A methionine on a helix beside the edge of a β-sheet marked this site on nicotinate-nucleotide adenylyltransferase from Vibrio, against which a 71-residue minibinder was modelled. Every structure and every effect on binding described here came from computation, and none was measured.

Target sequence: MAKSVAILRGMFNPPTTGHLSIIRKLSGFDEIVLVPSLLTSKGEARLDYDLRCKLLEAFLYDINIPNVKMLAIEDEITSAICHVSTRKLMKYLMPRYEGYDITLALGPEQMKKFLVKSDNEKLLGKIDILVCSETSQVRSEYVREKVFRNVDITEDTTTSVINIINEKNLYDELVDCWTVG

Starting binder: MLIITLRLKDTKESIEERIDKIYKILKEAREELKKNKGIENIEYNIEAKNKEELKKILKVLKEYFEELEKQ

This is the structural model for those sequences.
Amino acid sequence: MAKSVAILRGMFNPPTTGHLSIIRKLSGFDEIVLVPSLLTSKGEARLDYDLRCKLLEAFLYDINIPNVKMLAIEDEITSAICHVSTRKLMKYLMPRYEGYDITLALGPEQMKKFLVKSDNEKLLGKIDILVCSETSQVRSEYVREKVFRNVDITEDTTTSVINIINEKNLYDELVDCWTVG
Amino acid sequence: MLIITLRLKDTKESIEERIDKIYKILKEAREELKKNKGIENIEYNIEAKNKEELKKILKVLKEYFEELEKQ
């Protein structure tokens, strides 16, 4: 009986209780691995990769779920500042999880992008696909807008994440509110 | 939350039976969104015999999410 791992990719800008709700639904997996993205699929990143990794680390510390971890690896996959494709990421990750049943967790937009790229057909049958949709979840863009407008975010993310946001004055410009991811 | 897990595995169900199940699940999800202010808790595992069937299932899900965006 093989161990199971769920891979959840995202910008985590910042991590939110929406991400936590997804993580809790993945509790049946032996391991849950969060992979912060270097850039969006459009090649954009407004907040620095290292800082987003620090936010995610703080988030994981606060939620304190033993089988959940961050794997900040996309900057090892590419030397160029470019989007890392799902196919390229999975080629890098699959050897690390040799012998596991591997599941890639996708939201609706990620699933639609997954289908468009023919290269991803090579993953079908080698990994399982989990499609998840949460219509009432807290999105990172909503949290960024609240911070910009000085609205309380205590219920939208975790204490250590909030502390970093405040200490570094993150999301203090209107443009930070408009980016997805 | 709607969760659908797709895997490649031998199964006795026909593709038509699986597509019918998915349409029923998606109809239930749409009804729950209307009744429960977007709160739903639907989890389903779908097995397909080959890549072509997996792609058909994913396309059905894609169409569902696209229809929700129009509303």
């Amino acid at each position: 009986m093989a161990k199971s791992v769920a891979i959840l990719r995202g910008m985590f800008n910042p991590p939110t209780t929406g991400h936590l709700s997804i993580i809790r639904k993945l509790s049946g997996f032996d391991e849950i691995v969060l992979v912060p993205s270097l850039l969006t699929s459009k090649g954009e990143a407004r907040l620095d990769y290292d800082l987003r990794c620090k936010l995610l680390e703080a988030f994981l510390y606060d939620i304190n779920i033993p089988n959940v971890k961050m794997l900040a690896i996309e900057d090892e996959i590419t030397s160029a500042i470019c989007h890392v494709s799902t196919r390229k990421l999975m080629k890098y990750l699959m050897p690390r999880y040799e012998g596991y049943d591997i599941t890639l967790a996708l939201g609706p937009e990620q699933m639609k992008k997954f289908l468009v790229k023919s290269d991803n057909e090579k993953l079908l049958g080698k990994i399982d696909i989990l499609v998840c949709s949460e219509t009432s979840q807290v999105r990172s863009e909503y949290v960024r807008e609240k911070v910009f407008r000085n609205v309380d975010i205590t219920e939208d993310t975790t204490t250590s994440v909030i502390n970093i946001i405040n200490e570094k004055n993150l999301y203090d410009e209107l443009v930070d509110c408009w980016t997805v991811g | 939350m709607l969760i659908i897990t797709l895997r490649l595995k031998d199964t006795k169900e026909s593709i038509e039976e699986r597509i019918d199940k998915i349409y029923k699940i998606l109809k239930e999800a749409r009804e729950e969104l209307k009744k429960n202010k977007g709160i739903e808790n639907i989890e389903y595992n779908i097995e397909a015999k080959n890549k072509e069937e997996l792609k058909k299932i994913l396309k059905v899900l894609k169409e569902y999410f696209e229809e929700l965006e129009k509303q």

That methionine, the target's Met111, formed a greasy patch with Leu115 and Val131, covered by Leu58, Leu61 and Phe65 of the binder's second helix. Alongside, the binder's first strand extended the target's sheet, with Leu2, Ile4 and Leu6 making backbone hydrogen bonds to target Ser133, Val131 and Ile129. Each trial mutated the best binder so far, called the template, and was compared with it.

The first trial, p.Leu8Arg/p.Leu61Ala, was predicted to be very harmful, and the binder could no longer be placed reliably. Its Leu8 had rested on target Gly125, and its Leu61 on target Met111 and Val131. Alanine would leave a hollow in that patch, while arginine brought length and charge to a tight turn. Either could have been responsible.

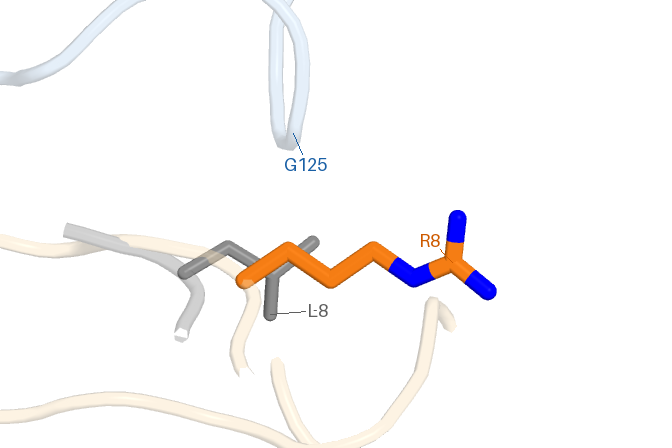
Close-up of p.Leu8Arg by target Gly125, with the old side chain gray, the new one orange and the target blue. Throughout, dashed lines are the polar contacts of just the one model drawn; the text follows the consensus of the predictions, so the two can differ.

With p.Leu6Gln/p.Gly38Ala, the prediction was severe harm and an uncertain pose. Binder Leu6 had both paired with and packed against target Ile129, while the Gly38 backbone had hydrogen-bonded to target Thr135. Glutamine could still pair but would be a polar partner for isoleucine, and alanine may have restricted the loop.

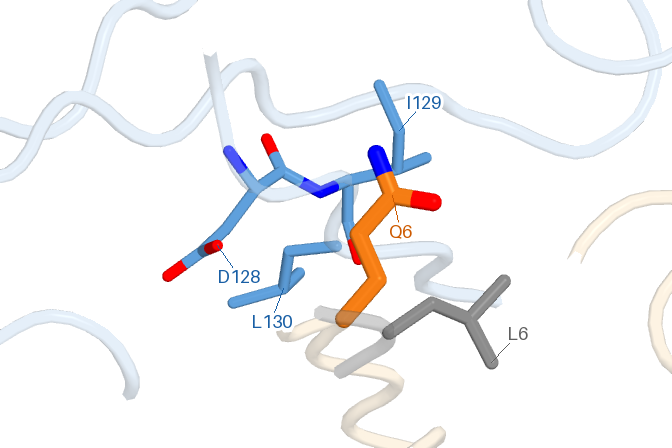
The p.Leu6Gln variant laid onto the template's pose, beside target Asp128, Ile129 and Leu130.

The double tryptophan p.Ile4Trp/p.Leu58Trp was also predicted to be very harmful. Binder Trp4 kept its backbone bond to target Val131 and now packed against it too. Trp58 left target Met111, kept Leu115 and reached Phe114, Asn120, Glu121 and Leu124. Elsewhere, binder Met1 lost target Ser21 and Ile22, and Leu33 lost target Thr135. The large rings probably shifted the binder, making new contacts at the expense of the overall fit.

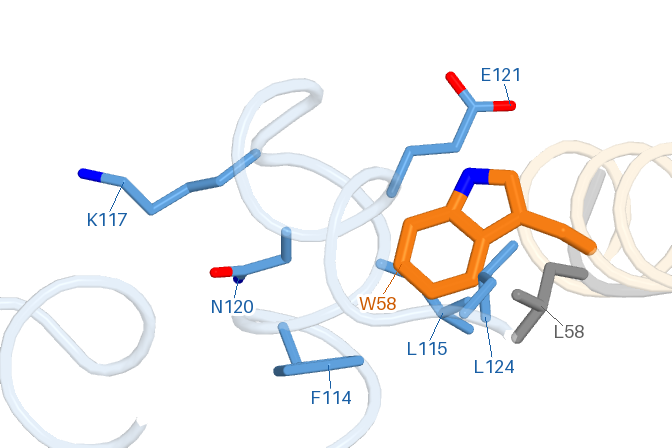
Close-up of p.Leu58Trp among target Phe114, Leu115, Glu121 and Leu124, with the old binder laid onto the new pose.

Next, p.Arg7Tyr/p.Lys62Glu proved highly harmful in the model, leaving no dependable complex. Tyrosine could not replace the salt bridge from binder Arg7 to target Asp128. Binder Lys62 had lain against target Lys112 and Leu115, so glutamate might seem a better charge match, but the long nonpolar stem of lysine may have mattered more.

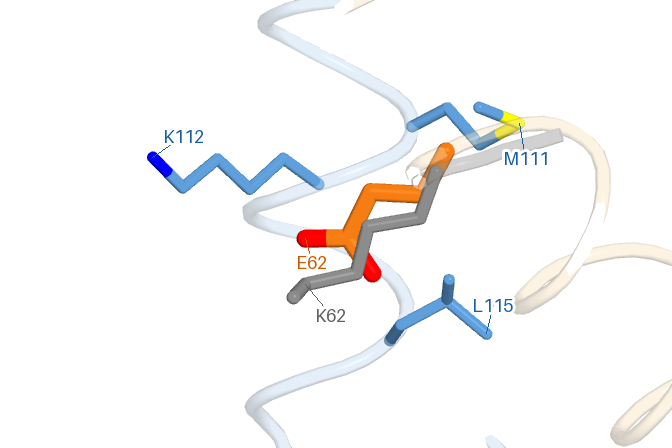
Close-up of p.Lys62Glu beside target Met111, Lys112 and Leu115.

The pair p.Thr5Arg/p.Leu54Met was predicted to be helpful and became the template. Binder Thr5 had only grazed target Ile129 and Leu130, whereas Arg5 lay against Phe29 and Leu130. Met54 likewise turned a glancing contact with target Leu124 into real packing. The binder's Leu8 gained a backbone hydrogen bond to target Asp128 and its Lys51 reached target Glu121, though Arg7 lost its salt bridge. Both new side chains were long and flexible, which plausibly let them close gaps, but their contributions were not separated.

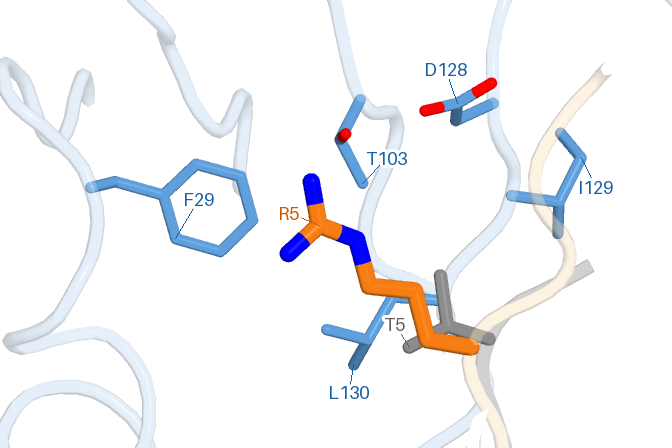
Close-up of p.Thr5Arg with target Phe29, Thr103 and residues Asp128 to Leu130.

On this template, p.Ile4Trp/p.Glu69Asp was predicted to be very harmful, with no settled placement. Tryptophan again put bulk where the binder paired with target Val131. Binder Glu69 had formed a salt bridge with target Lys112 while sitting near the like-charged Glu109, and the shorter aspartate may have fallen short of the lysine.

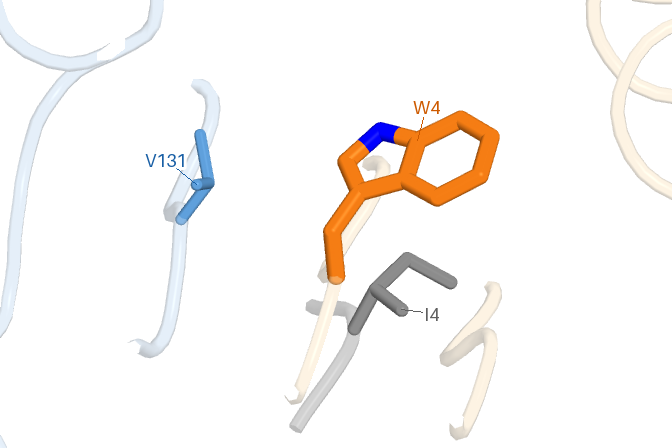
Close-up of p.Ile4Trp next to target Val131.

The model judged p.Arg5Ser/p.Phe65Lys severely harmful and found no convincing pose. Serine was presumably too short to cover target Phe29 and Leu130. Binder Phe65 had nestled among target Pro108, Met111, Val131 and Ser133, so lysine put a charge into a largely nonpolar pocket.

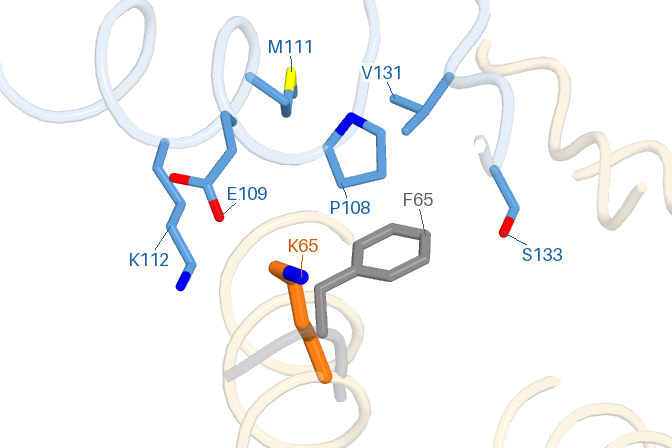
Close-up of p.Phe65Lys with target Pro108, Met111, Lys112, Val131 and Ser133.

For p.Ile25Gly/p.Phe65Tyr, the predicted effect was very harmful. Binder Tyr65 kept the same neighbours as phenylalanine, and binder position 25 had no lasting target contact before or after. The binder's Met1 lost target Ile22, its Leu61 lost target Val131, and its Asn41 traded a hydrogen bond to target Lys25 for simple packing. These changes hardly explained so large a drop. Glycine may have loosened the first helix, or the hydroxyl may have suited the pocket poorly.

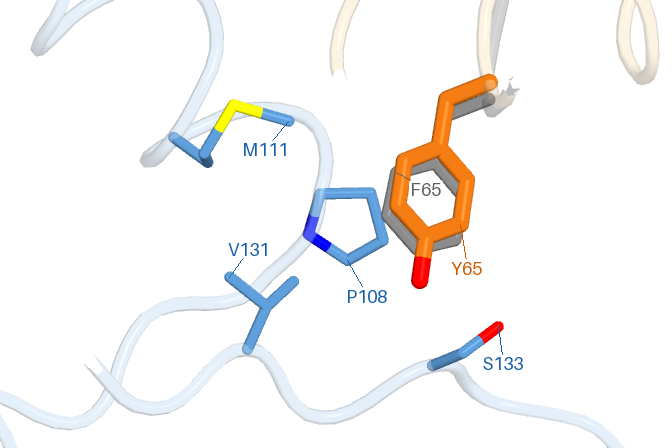
Close-up of p.Phe65Tyr among target Pro108, Met111, Val131 and Ser133.

Then came p.Ile3Gly/p.Leu61Ser, predicted to be highly harmful and without a credible docked position. Binder Ile3 had packed against target Lys25 and Leu130, and glycine both removed that surface and made a poor strand residue. Serine, like alanine earlier, was probably too small to replace Leu61 against target Met111 and Val131.

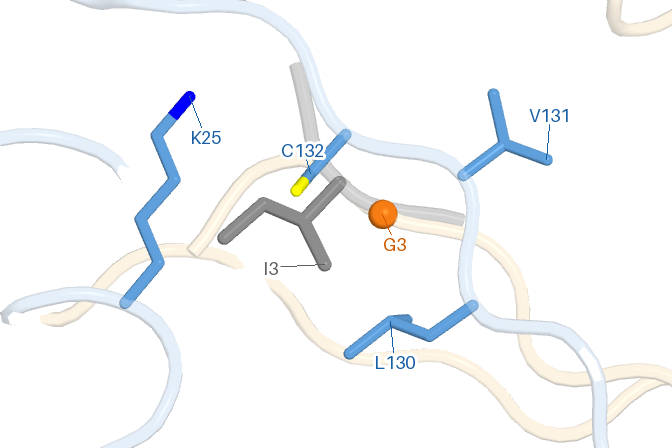
Close-up of p.Ile3Gly with target Lys25, Leu130, Val131 and Cys132.

Introducing p.Leu6Phe/p.Met54Phe was predicted to be very harmful, and the pose became unreliable. The binder's Leu6 and Met54 had fitted against target Ile129 and Leu124, respectively. Phenylalanine preserved their nonpolar character, so the likelier problem was shape, with rigid rings crowding the seam between the proteins.

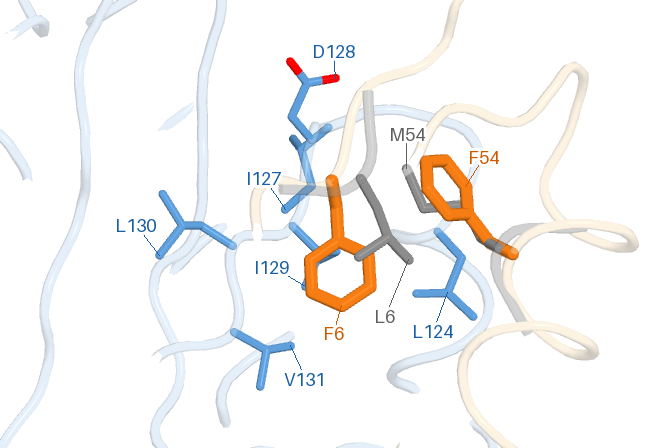
The p.Leu6Phe/p.Met54Phe variant laid onto the template's pose, beside target Leu124 and Ile127 to Val131.

The combination p.Leu33Pro/p.Leu58Tyr came out as severely harmful in the prediction, with no trustworthy complex. Binder Leu33 had touched target Thr135, and proline there would be expected to disrupt the first helix. Tyrosine, like tryptophan before it, may have been too big for the space Leu58 occupied against target Met111, Leu115 and Leu124.

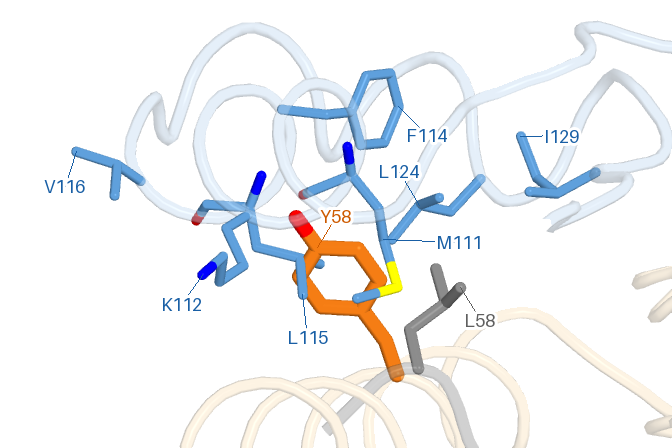
The p.Leu58Tyr variant laid onto the template's pose, near target Met111, Phe114, Leu115 and Leu124.

The trial of p.Leu8Asn/p.Asn45Glu was predicted to be helpful, and both mutations entered the template. Binder Asn8 gave up leucine's contact with target Lys126 but kept the packing on Gly125 and the backbone bond to Asp128. Its side chain added hydrogen bonds to Asp128 and to the backbone of target Leu124 and Ile127. Binder Arg7 regained its salt bridge and Met54 reached target Asp128, while Lys51 left target Glu121. Position 45 had no steady target contact in either form, so the likelier source of the gain was the small amide satisfying the loop's exposed polar groups, although it was never tested alone.

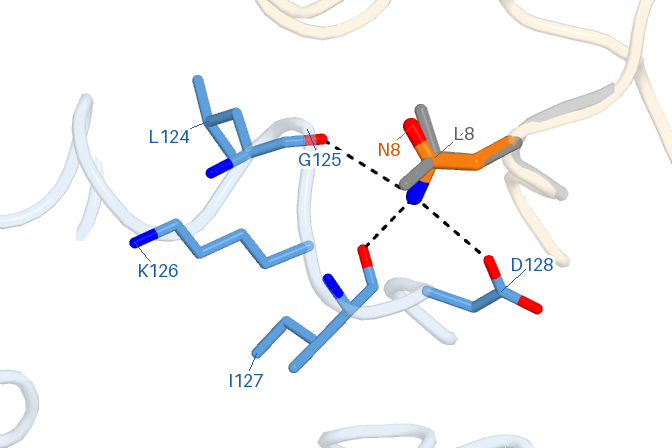
Close-up of p.Leu8Asn against the target segment from Leu124 to Asp128.

The effect of p.Ile39Leu/p.Lys55Phe was predicted to be harmless, about level with the template, which was retained. Binder position 39 only brushed target Thr135 either way. Phe55 gave up lysine's salt bridge to target Glu121 but packed against Leu115, Glu121 and Leu124, apparently an even trade of charge pairing for nonpolar contact.

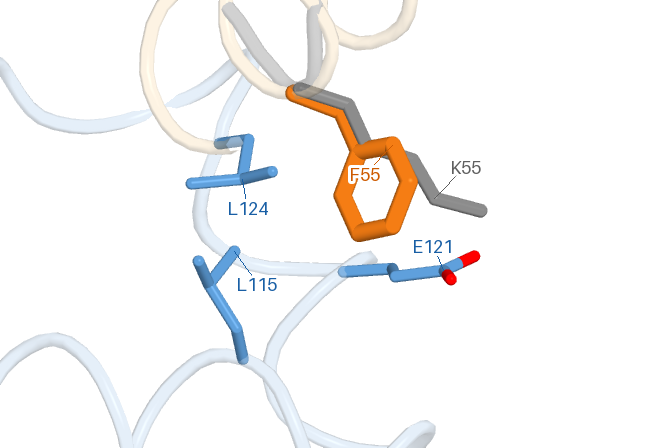
Close-up of p.Lys55Phe with target Leu115, Glu121 and Leu124.

With p.Leu58Asp/p.Glu66Leu, the model indicated a very harmful change and could not position the binder with confidence. Aspartate would bury a charge against target Met111 and Leu115, where leucine had packed. Binder Glu66 had scarcely met target Lys112, making position 58 the stronger suspect.

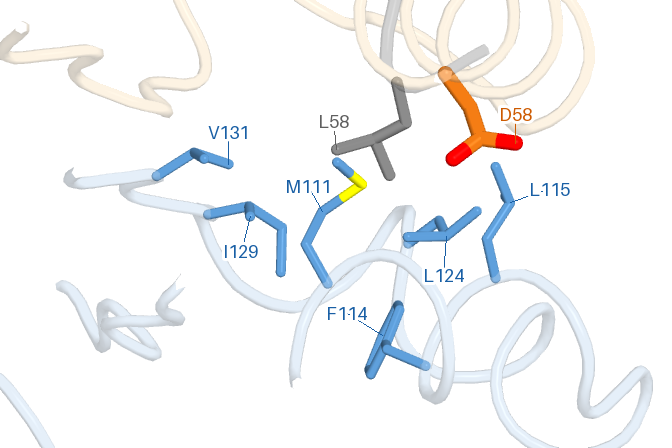
The p.Leu58Asp variant laid onto the template's pose, near target Met111, Phe114, Leu115 and Val131.

The mutations p.Asn8Ala/p.Met54Leu were predicted to be highly harmful, with no well-defined pose. Alanine could make none of binder Asn8's side-chain hydrogen bonds to the target loop, and Met54 had packed against target Leu124 and Asp128. Because leucine at 54 had allowed a pose in the starting binder, suspicion leaned toward the alanine.

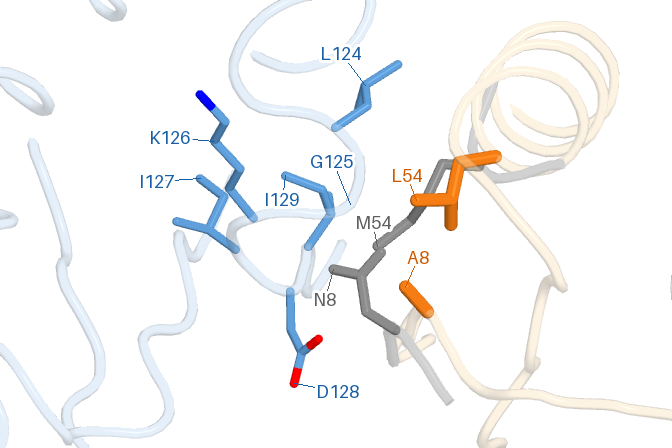
Close-up of p.Asn8Ala/p.Met54Leu along target residues Leu124 to Ile129.

In turn, p.Lys62Met/p.Phe65Leu was predicted to be harmful, though less drastically. Binder Met62 kept target Met111 and Leu115 but lost Lys112, while Leu65 kept target Pro108 and Met111 but lost Val131 and Ser133. The binder's Asn8, Met54 and Leu58 also lost contacts with target Leu124, Asp128 and Met111, respectively. Leucine seemed to have suitable chemistry for the pocket but too little reach to fill it.

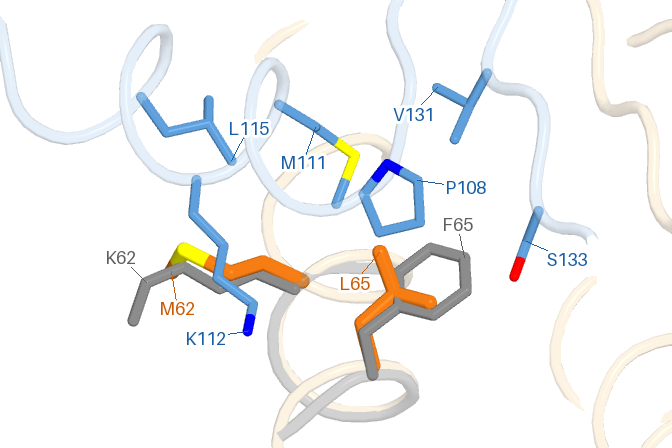
Close-up of p.Lys62Met/p.Phe65Leu with target Pro108, Met111, Lys112, Leu115, Val131 and Ser133.

The strand mutations p.Leu2Met/p.Ile4Ala were predicted to be very harmful and left the placement uncertain. These binder positions had paired with target Ser133 and Val131 through the backbone, so the contacts alone did not explain the result. Alanine favors strands less than isoleucine does and may have undermined the binder's own packing.

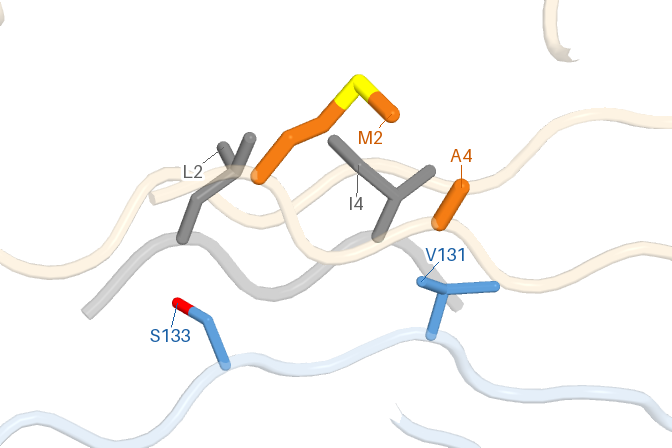
Close-up of p.Leu2Met/p.Ile4Ala beside target Val131 and Ser133.

The best design overall therefore carried p.Thr5Arg/p.Leu8Asn/p.Asn45Glu/p.Leu54Met. It was predicted to be far better than the starting binder, with a confidently modelled interface.

Final binder: MLIIRLRNKDTKESIEERIDKIYKILKEAREELKKNKGIENIEYEIEAKNKEEMKKILKVLKEYFEELEKQ

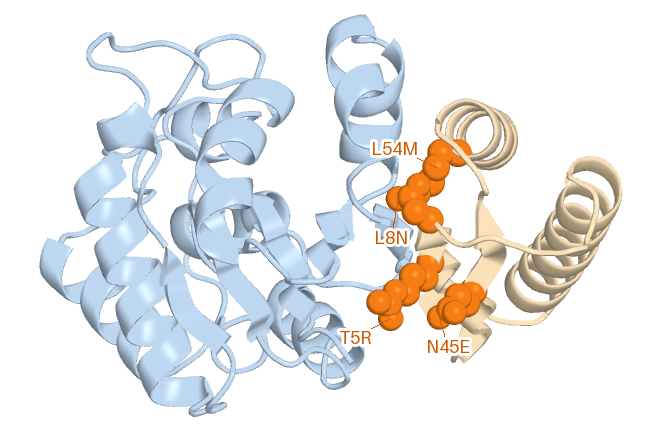
The final complex, with the target pale blue, the binder pale orange and side chains differing from the start shown as orange spheres.

For this target, the predictions favored a binder strand paired with target Ile129, Val131 and Ser133, keeping aliphatic side chains at binder positions 3, 4 and 6. They favored a long residue at 5 over target Phe29 and Leu130, Arg7 opposite target Asp128, and asparagine at 8 to hydrogen-bond with the adjoining loop. On the binder's helix, they favored flexible Met54 against target Leu124, leucines at 58 and 61 over the patch of target Met111, Leu115 and Val131, Lys62 alongside, and Phe65 filling the pocket by target Pro108. Position 55 accepted either lysine or phenylalanine.

Since mutations always came in pairs, single-position preferences remained inferences. With that caveat, the predictions argued against aromatic rings at binder positions 4, 6, 54 and 58, small residues at 3, 4 and 61, buried charge at 58 or 65, and glycine or proline within the first helix.